A nanobody against a ubiquitin-like domain from Meloidogyne

The starting design was a nanobody that lay against its target with one framework face and all three CDR loops. That target was a ubiquitin-like domain-containing protein from the nematode Meloidogyne, possibly just one domain of it. All structures and outcomes here were computed, and none was measured.

Target sequence: LLLLKPTARMQMPVLKKHPWIPLAQGIIQVIVKDTYRDSKMAIQMQPNDTILGLKNKIAERNGVSTDTQRLVFRGQQLENNYTLSHYNIVDNTSVDLVMRCQGGEI

Starting nanobody: QVQLVESGGGLVQAGGTLKLSCAASGSISSFDRLAWYRQAPGKQRELVASIYNMGLTVYADSVKGRFTISKDNAENTLYLRMNSLKPEDTAVYYCKASKDYPDDDYDYWGQGTQVTVSS

The predicted pose of the binder on its target:
């Protein structure tokens, strides 16, 4: 017999003198799989960041310019102007990094 | 658990052709990406080619125009046709199948098949 109970979520206190709230709980880790070397890097992002923003952070790590990067998720190439949340990229989601190249026949 | 078994490697003269096969013990149509990697002695493993479930293919610059990746979902087999082979293509070739999930990836590797290209 399996019993499922809802758990209380921890609520962050709101500082009344400082109406801003740190967005640390909104930060997600995106796992970028370098398909060339079959290696991984973890990049901290926010869900409303763009794919181009992710490519910029990849370029900071490995020196590959954003123009040559292709990001692939669930078989789809990710377009620069859309957000991570548009693609349902959540915490610990893996995306493939591939180099721009001419494809073979489909 | 899915098992991958490569075959078709061997010794070939430069300029020759080989066709590698990777037979899967289960359905390959469920994977997001199928790929060939290679590793020469003393070197890092590198991608040779990928084929995605929706048909996108990716090739390393060093093999583009010479190698062709393909698959046969009915036979659960991944292929690599290698033309115009060069001594620098000498390596152990591995097939890989992967399916991405948010919390855990499912990656399967074959045992490898040796390709040796003599000048």
């Amino acid at each position: 017999l399996l019993l499922l109970k809802p758990t209380a979520r921890m609520q962050m206190p709101v500082l009344k003198k400082h109406p801003w709230i740190p967005l640390a709980q909104g930060i997600i880790q995106v796992i970028v799989k370098d398909t060339y070397r079959d290696s991984k890097m973890a990049i901290q992002m926010q869900p409303n960041d763009t794919i181009l923003g992710l490519k910029n952070k990849i370029a900071e790590r490995n020196g590959v310019s954003t123009d040559t990067q292709r990001l692939v998720f669930r078989g789809q190439q990710l377009e620069n102007n859309y957000t991570l949340s548009h693609y349902n990229i959540v915490d610990n989601t893996s995306v493939d990094l591939v180099m721009r190249c001419q494809g073979g026949e489909i | 658990q899915v098992q991958l078994v490569e075959s078709g490697g061997g010794l070939v003269q430069a300029g020759g052709t080989l066709k590698l096969s990777c037979a899967a013990s289960g359905s390959i149509s469920s994977f997001d990406r199928l790929a060939w990697y290679r590793q020469a002695p003393g070197k890092q493993r590198e991608l040779v080619a990928s084929i995605y479930n929706m048909g996108l293919t990716v090739y390393a610059d060093s093999v583009k125009g010479r190698f062709t990746i393909s698959k046969d979902n009915a036979e659960n087999t991944l292929y690599l046709r290698m033309n115009s082979l060069k001594p620098e293509d000498t390596a152990v070739y591995y097939c890989k199948a992967s399916k991405d999930y948010p919390d855990d990836d499912y990656d399967y590797w074959g045992q490898g098949t040796q390709v040796t290209v003599s000048s």

Numbering runs sequentially along each chain, without an antibody scheme. The binder's framework residues Tyr37, Glu46 and Leu47 held the target loop at Thr35 and Tyr36, while its Arg45 and Lys96 paired with target Asp38. Arg33 in CDR1 and Tyr52 in CDR2 converged on target Asp96, and aspartates in CDR3 met target Lys33 and Lys40. Each candidate carried mutations in the binder and was compared with the template, the best design up to that point.

The first candidate, Leu56→Thr/Val58→Arg, ranked far worse. In CDR2, Leu56 had rested against target Arg70, and Val58 against target Val98 and Cys101. The mutant could not be placed reliably. More polar side chains may have suited these nonpolar contacts poorly, though neither mutation was tested alone.

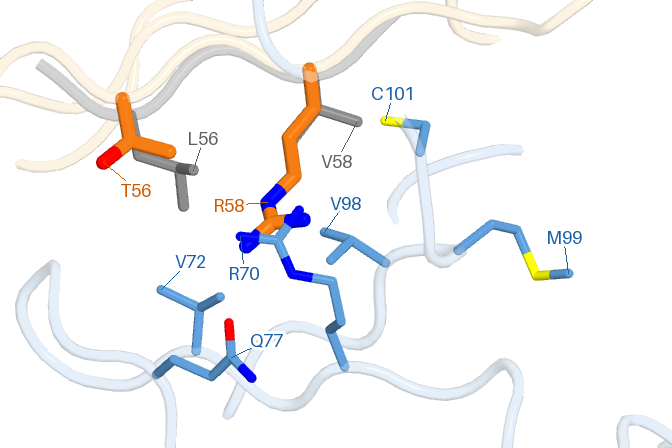
Leu56→Thr/Val58→Arg overlaid on the template's pose near target Arg70, Val98 and Cys101, with old side chains gray, new ones orange and target residues blue. Only one of the repeated predictions is pictured each time, with dashes for its possible hydrogen bonds; the text follows the consensus of the predictions, so the two can differ.

With Leu56→His/Asp107→Asn, computed binding went down. Leu56 again gave up its place beside target Arg70, while Asp107 in CDR3, at the fringe of target Lys33, lost its charge. The pose was uncertain, and either change could have been responsible.

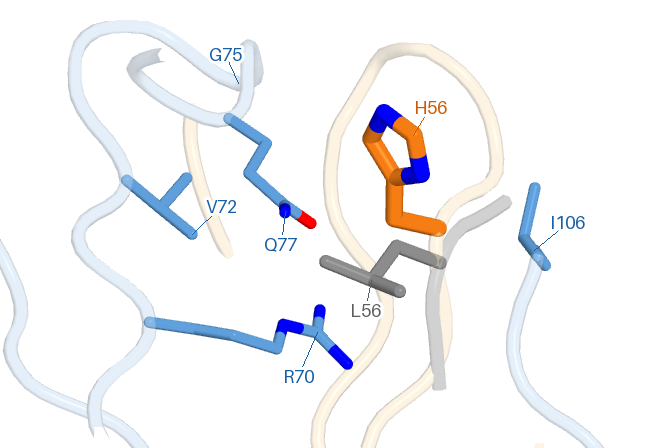
Leu56→His with target Arg70, Val72 and Gly75.

Met54→Gly/Asp103→Gly was predicted to be beneficial and became the template. Met54 in CDR2 had only grazed target Gly75, and its replacement made no lasting contact. In CDR3, Asp103 had been free of the target, but Gly103 formed a backbone-to-backbone hydrogen bond with target Asn92, and binder Asp100 settled against target Ser94. Glycine's flexibility may have helped the loop approach, though the credit belonged to the pair.

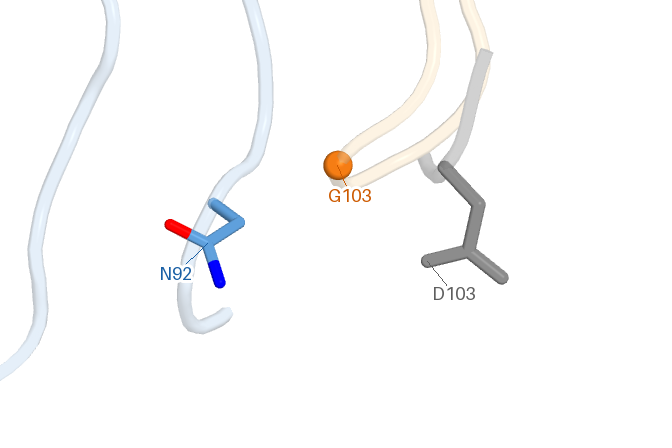
Asp103→Gly with target Asn92.

Next came Leu56→Ile/Val58→Trp, which ranked worse. Leu56 lay against target Val72 in this template, whereas isoleucine only skimmed target Gly75, Gln76 and Gln77. Tryptophan kept valine's contact with target Val98, reached Tyr36 and hydrogen-bonded to the Met99 backbone. A larger footprint at one position evidently did not ensure a better design.

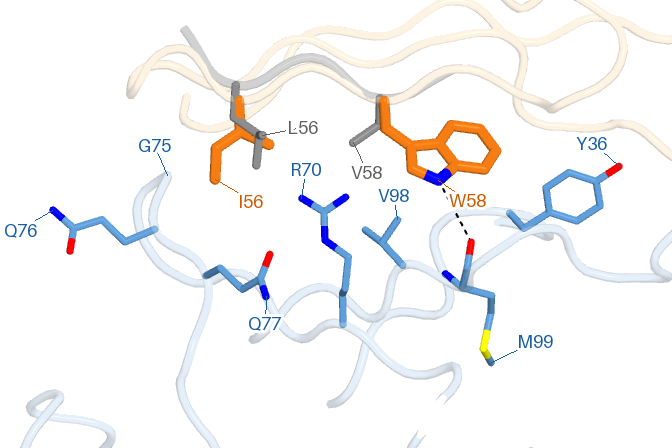
Leu56→Ile/Val58→Trp near target Tyr36, Val98 and Met99, with the old binder overlaid on the new pose.

Computed binding fell steeply with Tyr52→Phe/Ser98→Leu. Tyr52 had nestled against target Val72, Gly75 and Asp96 and hydrogen-bonded to that aspartate, while Ser98 in CDR3 just brushed target Lys33. No dependable pose emerged. Phenylalanine keeps the ring but lacks the hydroxyl, which suggested that the hydrogen bond mattered, although the leucine could also have contributed.

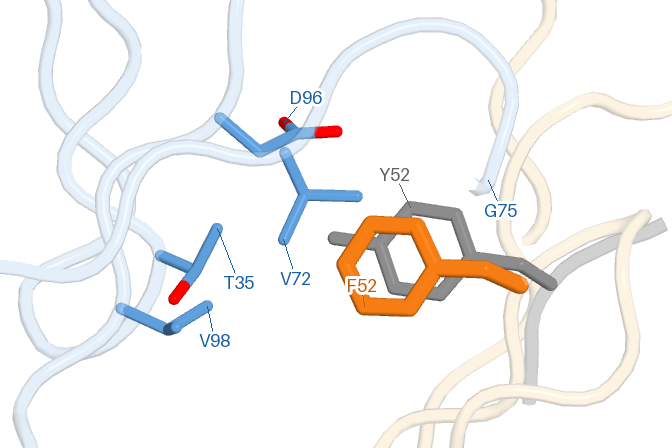
Tyr52→Phe with target Val72, Gly75 and Asp96.

Tyr52→Leu, on its own, was predicted to be strongly deleterious, and the binder's position became uncertain. This isolated the tyrosine's importance. Leucine offers neither a flat ring for target Val72 and Gly75 nor a hydrogen-bond donor for Asp96.

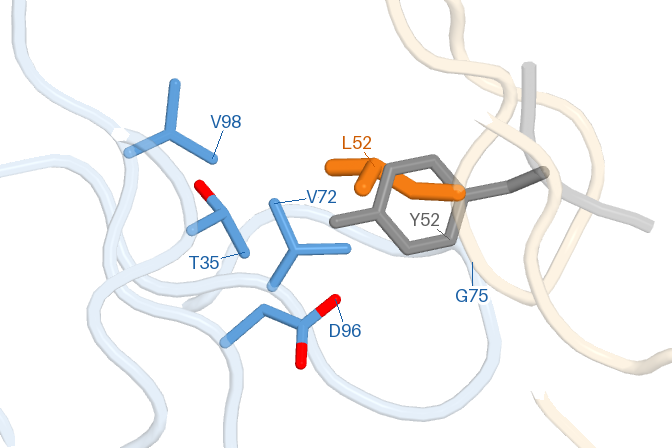
Tyr52→Leu overlaid on the template's pose near target Val72, Gly75 and Asp96.

The candidate Tyr52→His/Ser98→Arg ranked far worse, again without a trustworthy pose. Histidine can donate a hydrogen bond, but it is shorter than tyrosine and may not have reached target Asp96. The arginine, meanwhile, put a positive charge at a position bordering target Lys33.

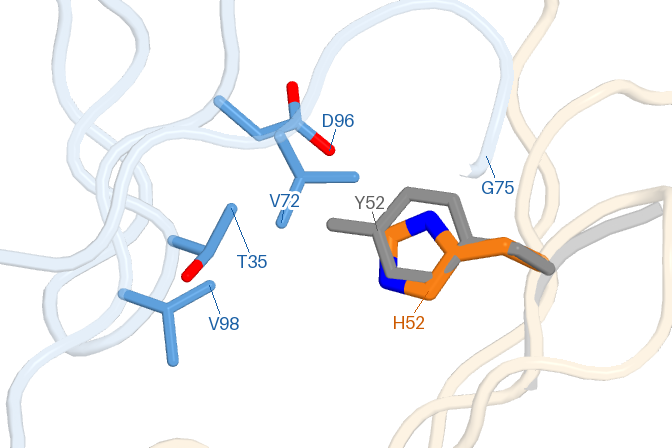
Tyr52→His overlaid on the template's pose near target Val72 and Asp96.

For Asn53→Ser/Tyr101→Gly, computed binding went up, and both mutations were carried forward. In CDR2, serine lightly touched target Arg74 as well as Gly75, which asparagine had grazed. In CDR3, glycine gave up the tyrosine's faint contact with target Asn92, and binder Leu56 also slipped off target Val72. These contacts did not explain the gain.

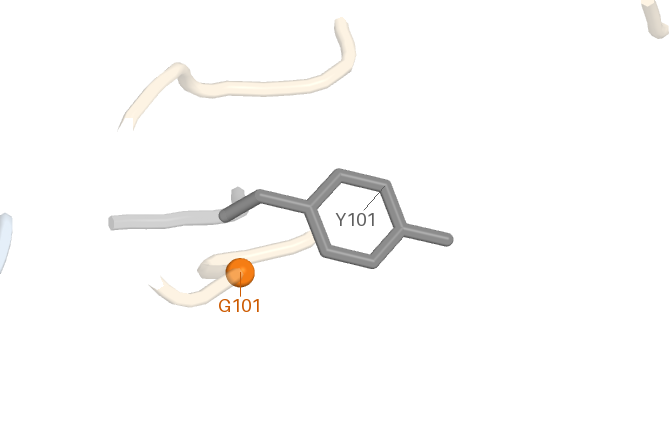
Tyr101→Gly, with no target residue close enough to be drawn.

Arg33→Asn/Val58→Gly ranked far below the template and left the pose in doubt. Binder Arg33 had leaned on target Thr35 and formed a salt bridge with Asp96, which a short, neutral asparagine cannot do. Glycine also removed the side chain that met target Val98. Either loss could have mattered.

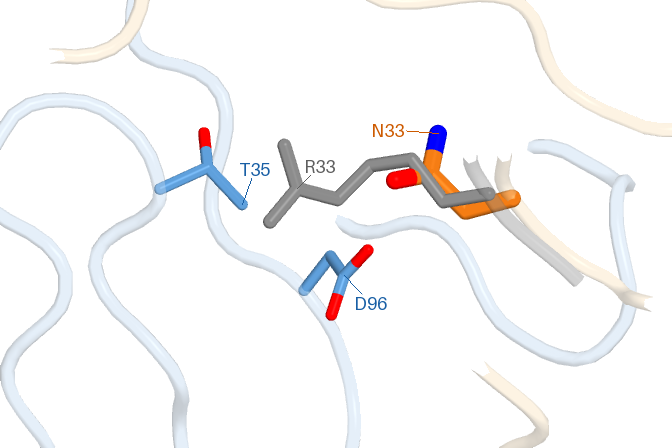
Arg33→Asn with target Thr35 and Asp96.

The reversion Gly103→Asp was predicted to be neutral, and the template kept its glycine. Both residues made only glancing contact with target Asn92. Glycine here was therefore not essential in this background, a caution against giving it sole credit for the earlier gain.

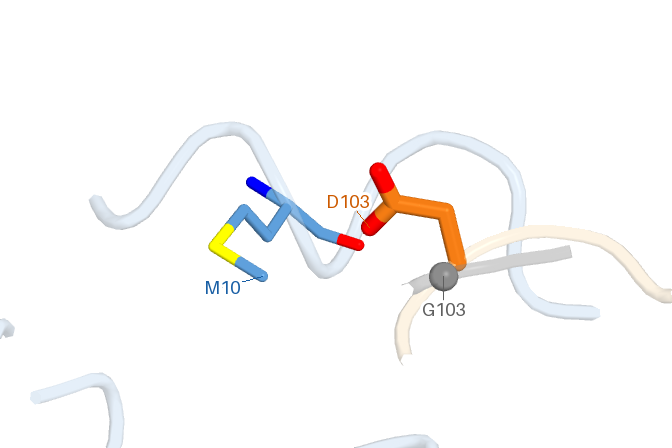
Gly103→Asp near target Met10, with the old binder overlaid on the new pose.

Gly54→Glu/Asp100→Ser lowered computed binding. Glutamate, like glycine, merely skirted target Gly75. Asp100 had formed a salt bridge with target Lys33 and lain against Phe73, though close to the like charge of Asp96. Serine held no stable contact, so it may have been too short to offer anything in exchange, but the glutamate's share was unknown.

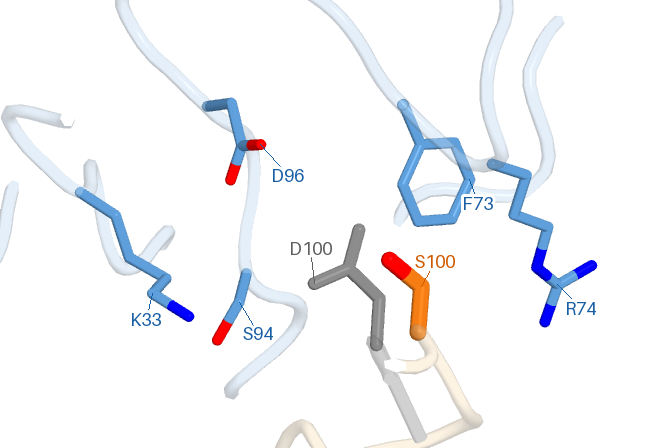
Asp100→Ser with target Lys33, Phe73 and Asp96.

Arg33→Tyr/Tyr52→Met was predicted to be highly deleterious, and no convincing placement was found. It replaced both binder side chains that bonded to target Asp96. Tyrosine cannot supply arginine's charge, nor methionine tyrosine's hydroxyl, so the aspartate probably lost its partners.

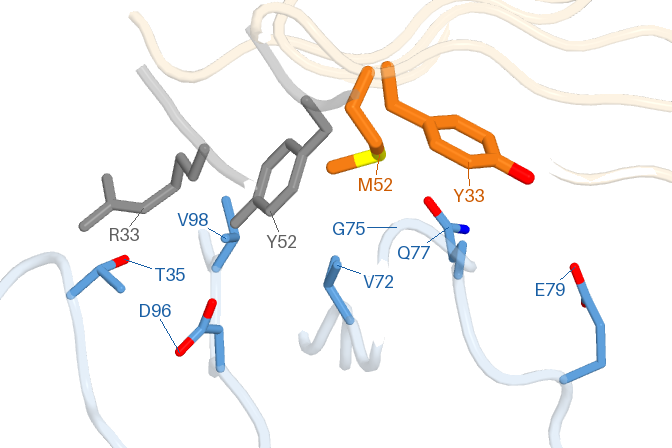
Arg33→Tyr/Tyr52→Met with target Thr35, Val72 and Asp96.

Tyr52→Met/Gly103→Arg also ranked far worse, with an unresolved pose. Binder Arg33 was intact this time, and Gly103 had been marginal beside target Asn92. The new arginine could not be cleared of blame, but losing tyrosine's ring and hydroxyl fitted every other result at position 52.

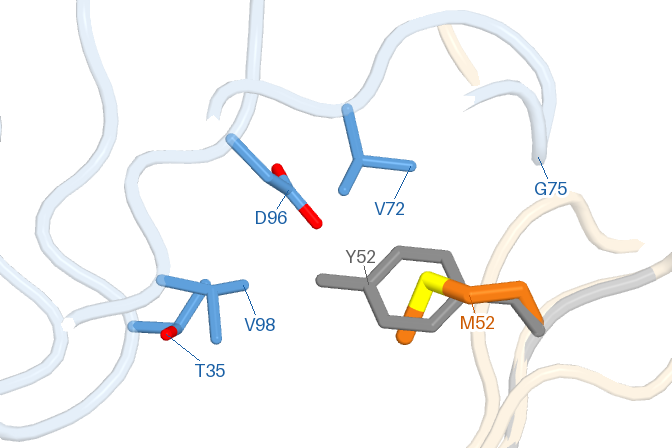
Tyr52→Met overlaid on the template's pose near target Val72, Gly75 and Asp96.

With the single mutation Asp100→Gln, computed binding rose, giving a new template. Glutamine surrendered the salt bridge to target Lys33 but stayed against Phe73. It hydrogen-bonded to the side chains of target Ser94 and Asp96 and the backbones of Arg74 and Ser94, and its own backbone bonded to Arg74. A longer, neutral amide apparently turned repulsion from Asp96 into attraction, even though binder Lys96 now sat near the like charge of target Lys33.

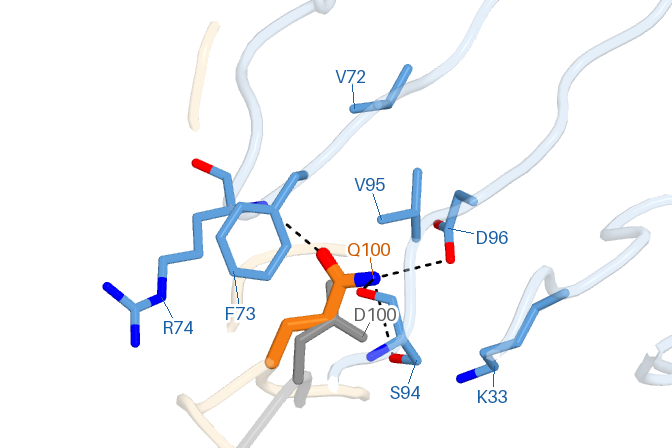
Asp100→Gln with target Lys33, Phe73, Arg74, Ser94 and Asp96.

Restoring the original residues with Gly101→Tyr/Gly103→Asp ranked worse. Tyrosine lay against target Arg74, which glycine had only brushed, but Asp103 lost the backbone hydrogen bond that Gly103 now made to target Thr93. Binder Gln100 gained a bond to the target Val72 backbone, yet both it and binder Asp105 lost their bonds to target Ser94. The glycines may together have let CDR3 fit this surface.

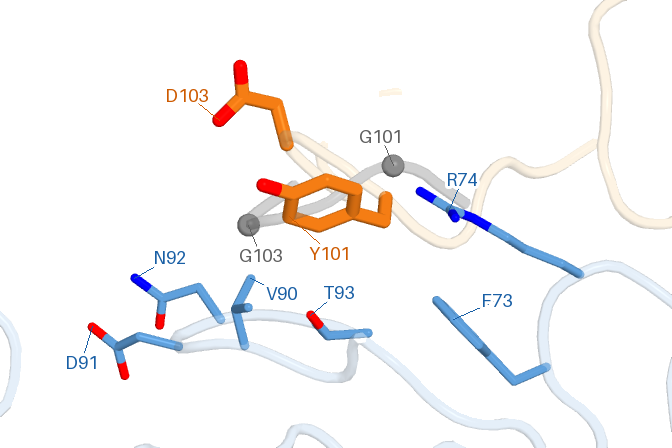
Gly101→Tyr/Gly103→Asp with target Arg74, Asn92 and Thr93.

Phe31→Leu/Asp104→Ser was predicted to be beneficial and was kept. Position 31 in CDR1 had no regular target contact before or after, while Ser104 in CDR3 came lightly against target Asn92 and Ser94, where aspartate had held no contact. Nearby, binder Pro102 gained contact with target Asn88, and binder Asp105 lay against target Lys33 and regained a salt bridge with Lys40. The benefit may have come indirectly, through the loop resettling, but the two mutations were not separated.

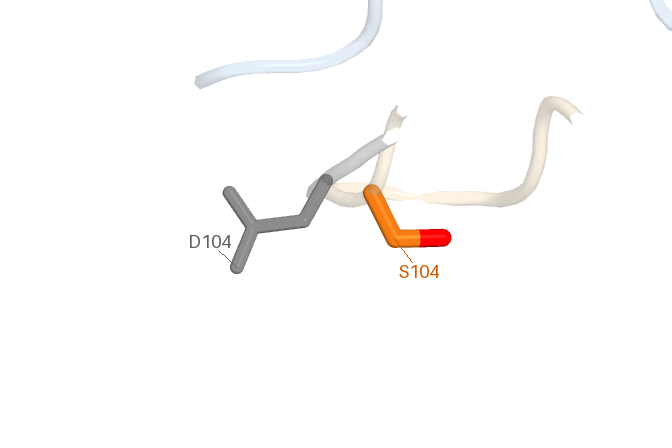
Asp104→Ser, with no target residue close enough to be drawn.

That candidate was the best overall. It carried Phe31→Leu/Asn53→Ser/Met54→Gly/Asp100→Gln/Tyr101→Gly/Asp103→Gly/Asp104→Ser, ranked far better than the start and had a confidently predicted interface.

Final nanobody: QVQLVESGGGLVQAGGTLKLSCAASGSISSLDRLAWYRQAPGKQRELVASIYSGGLTVYADSVKGRFTISKDNAENTLYLRMNSLKPEDTAVYYCKASKQGPGSDYDYWGQGTQVTVSS

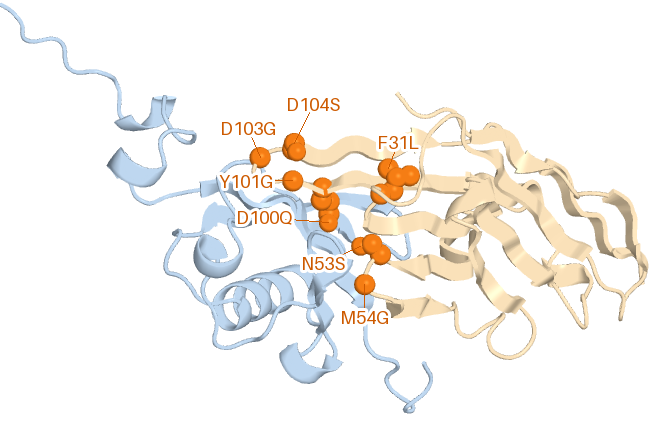
The whole final complex, with the target pale blue, the binder pale orange and side chains that differ from the start as orange spheres.

For this target, the predictions favored surrounding its Asp96 with hydrogen-bond donors: binder Tyr52, whose ring also covered target Val72 and Gly75, a neutral Gln100, and the positive Arg33. The evidence was most direct for Tyr52 and Gln100, since Arg33 changed only in pairs. They also favored keeping the moderate-sized aliphatic Leu56 and Val58, facing target Arg70 and Val98, and small, uncharged residues at 101, 103 and 104 in CDR3.

Binder Asp105 and Asp107 supplied negative charge for target Lys33, with Asp105 also reaching Lys40. The framework, never mutated, held target Thr35 and Tyr36 through Tyr37, Glu46 and Leu47, and target Asp38 through the positive Arg45, aided by Lys96 in CDR3. The predictions argued against replacing Tyr52, crowding target Asp96 with another carboxylate, or adding bulk that gained a contact while its neighbours lost theirs.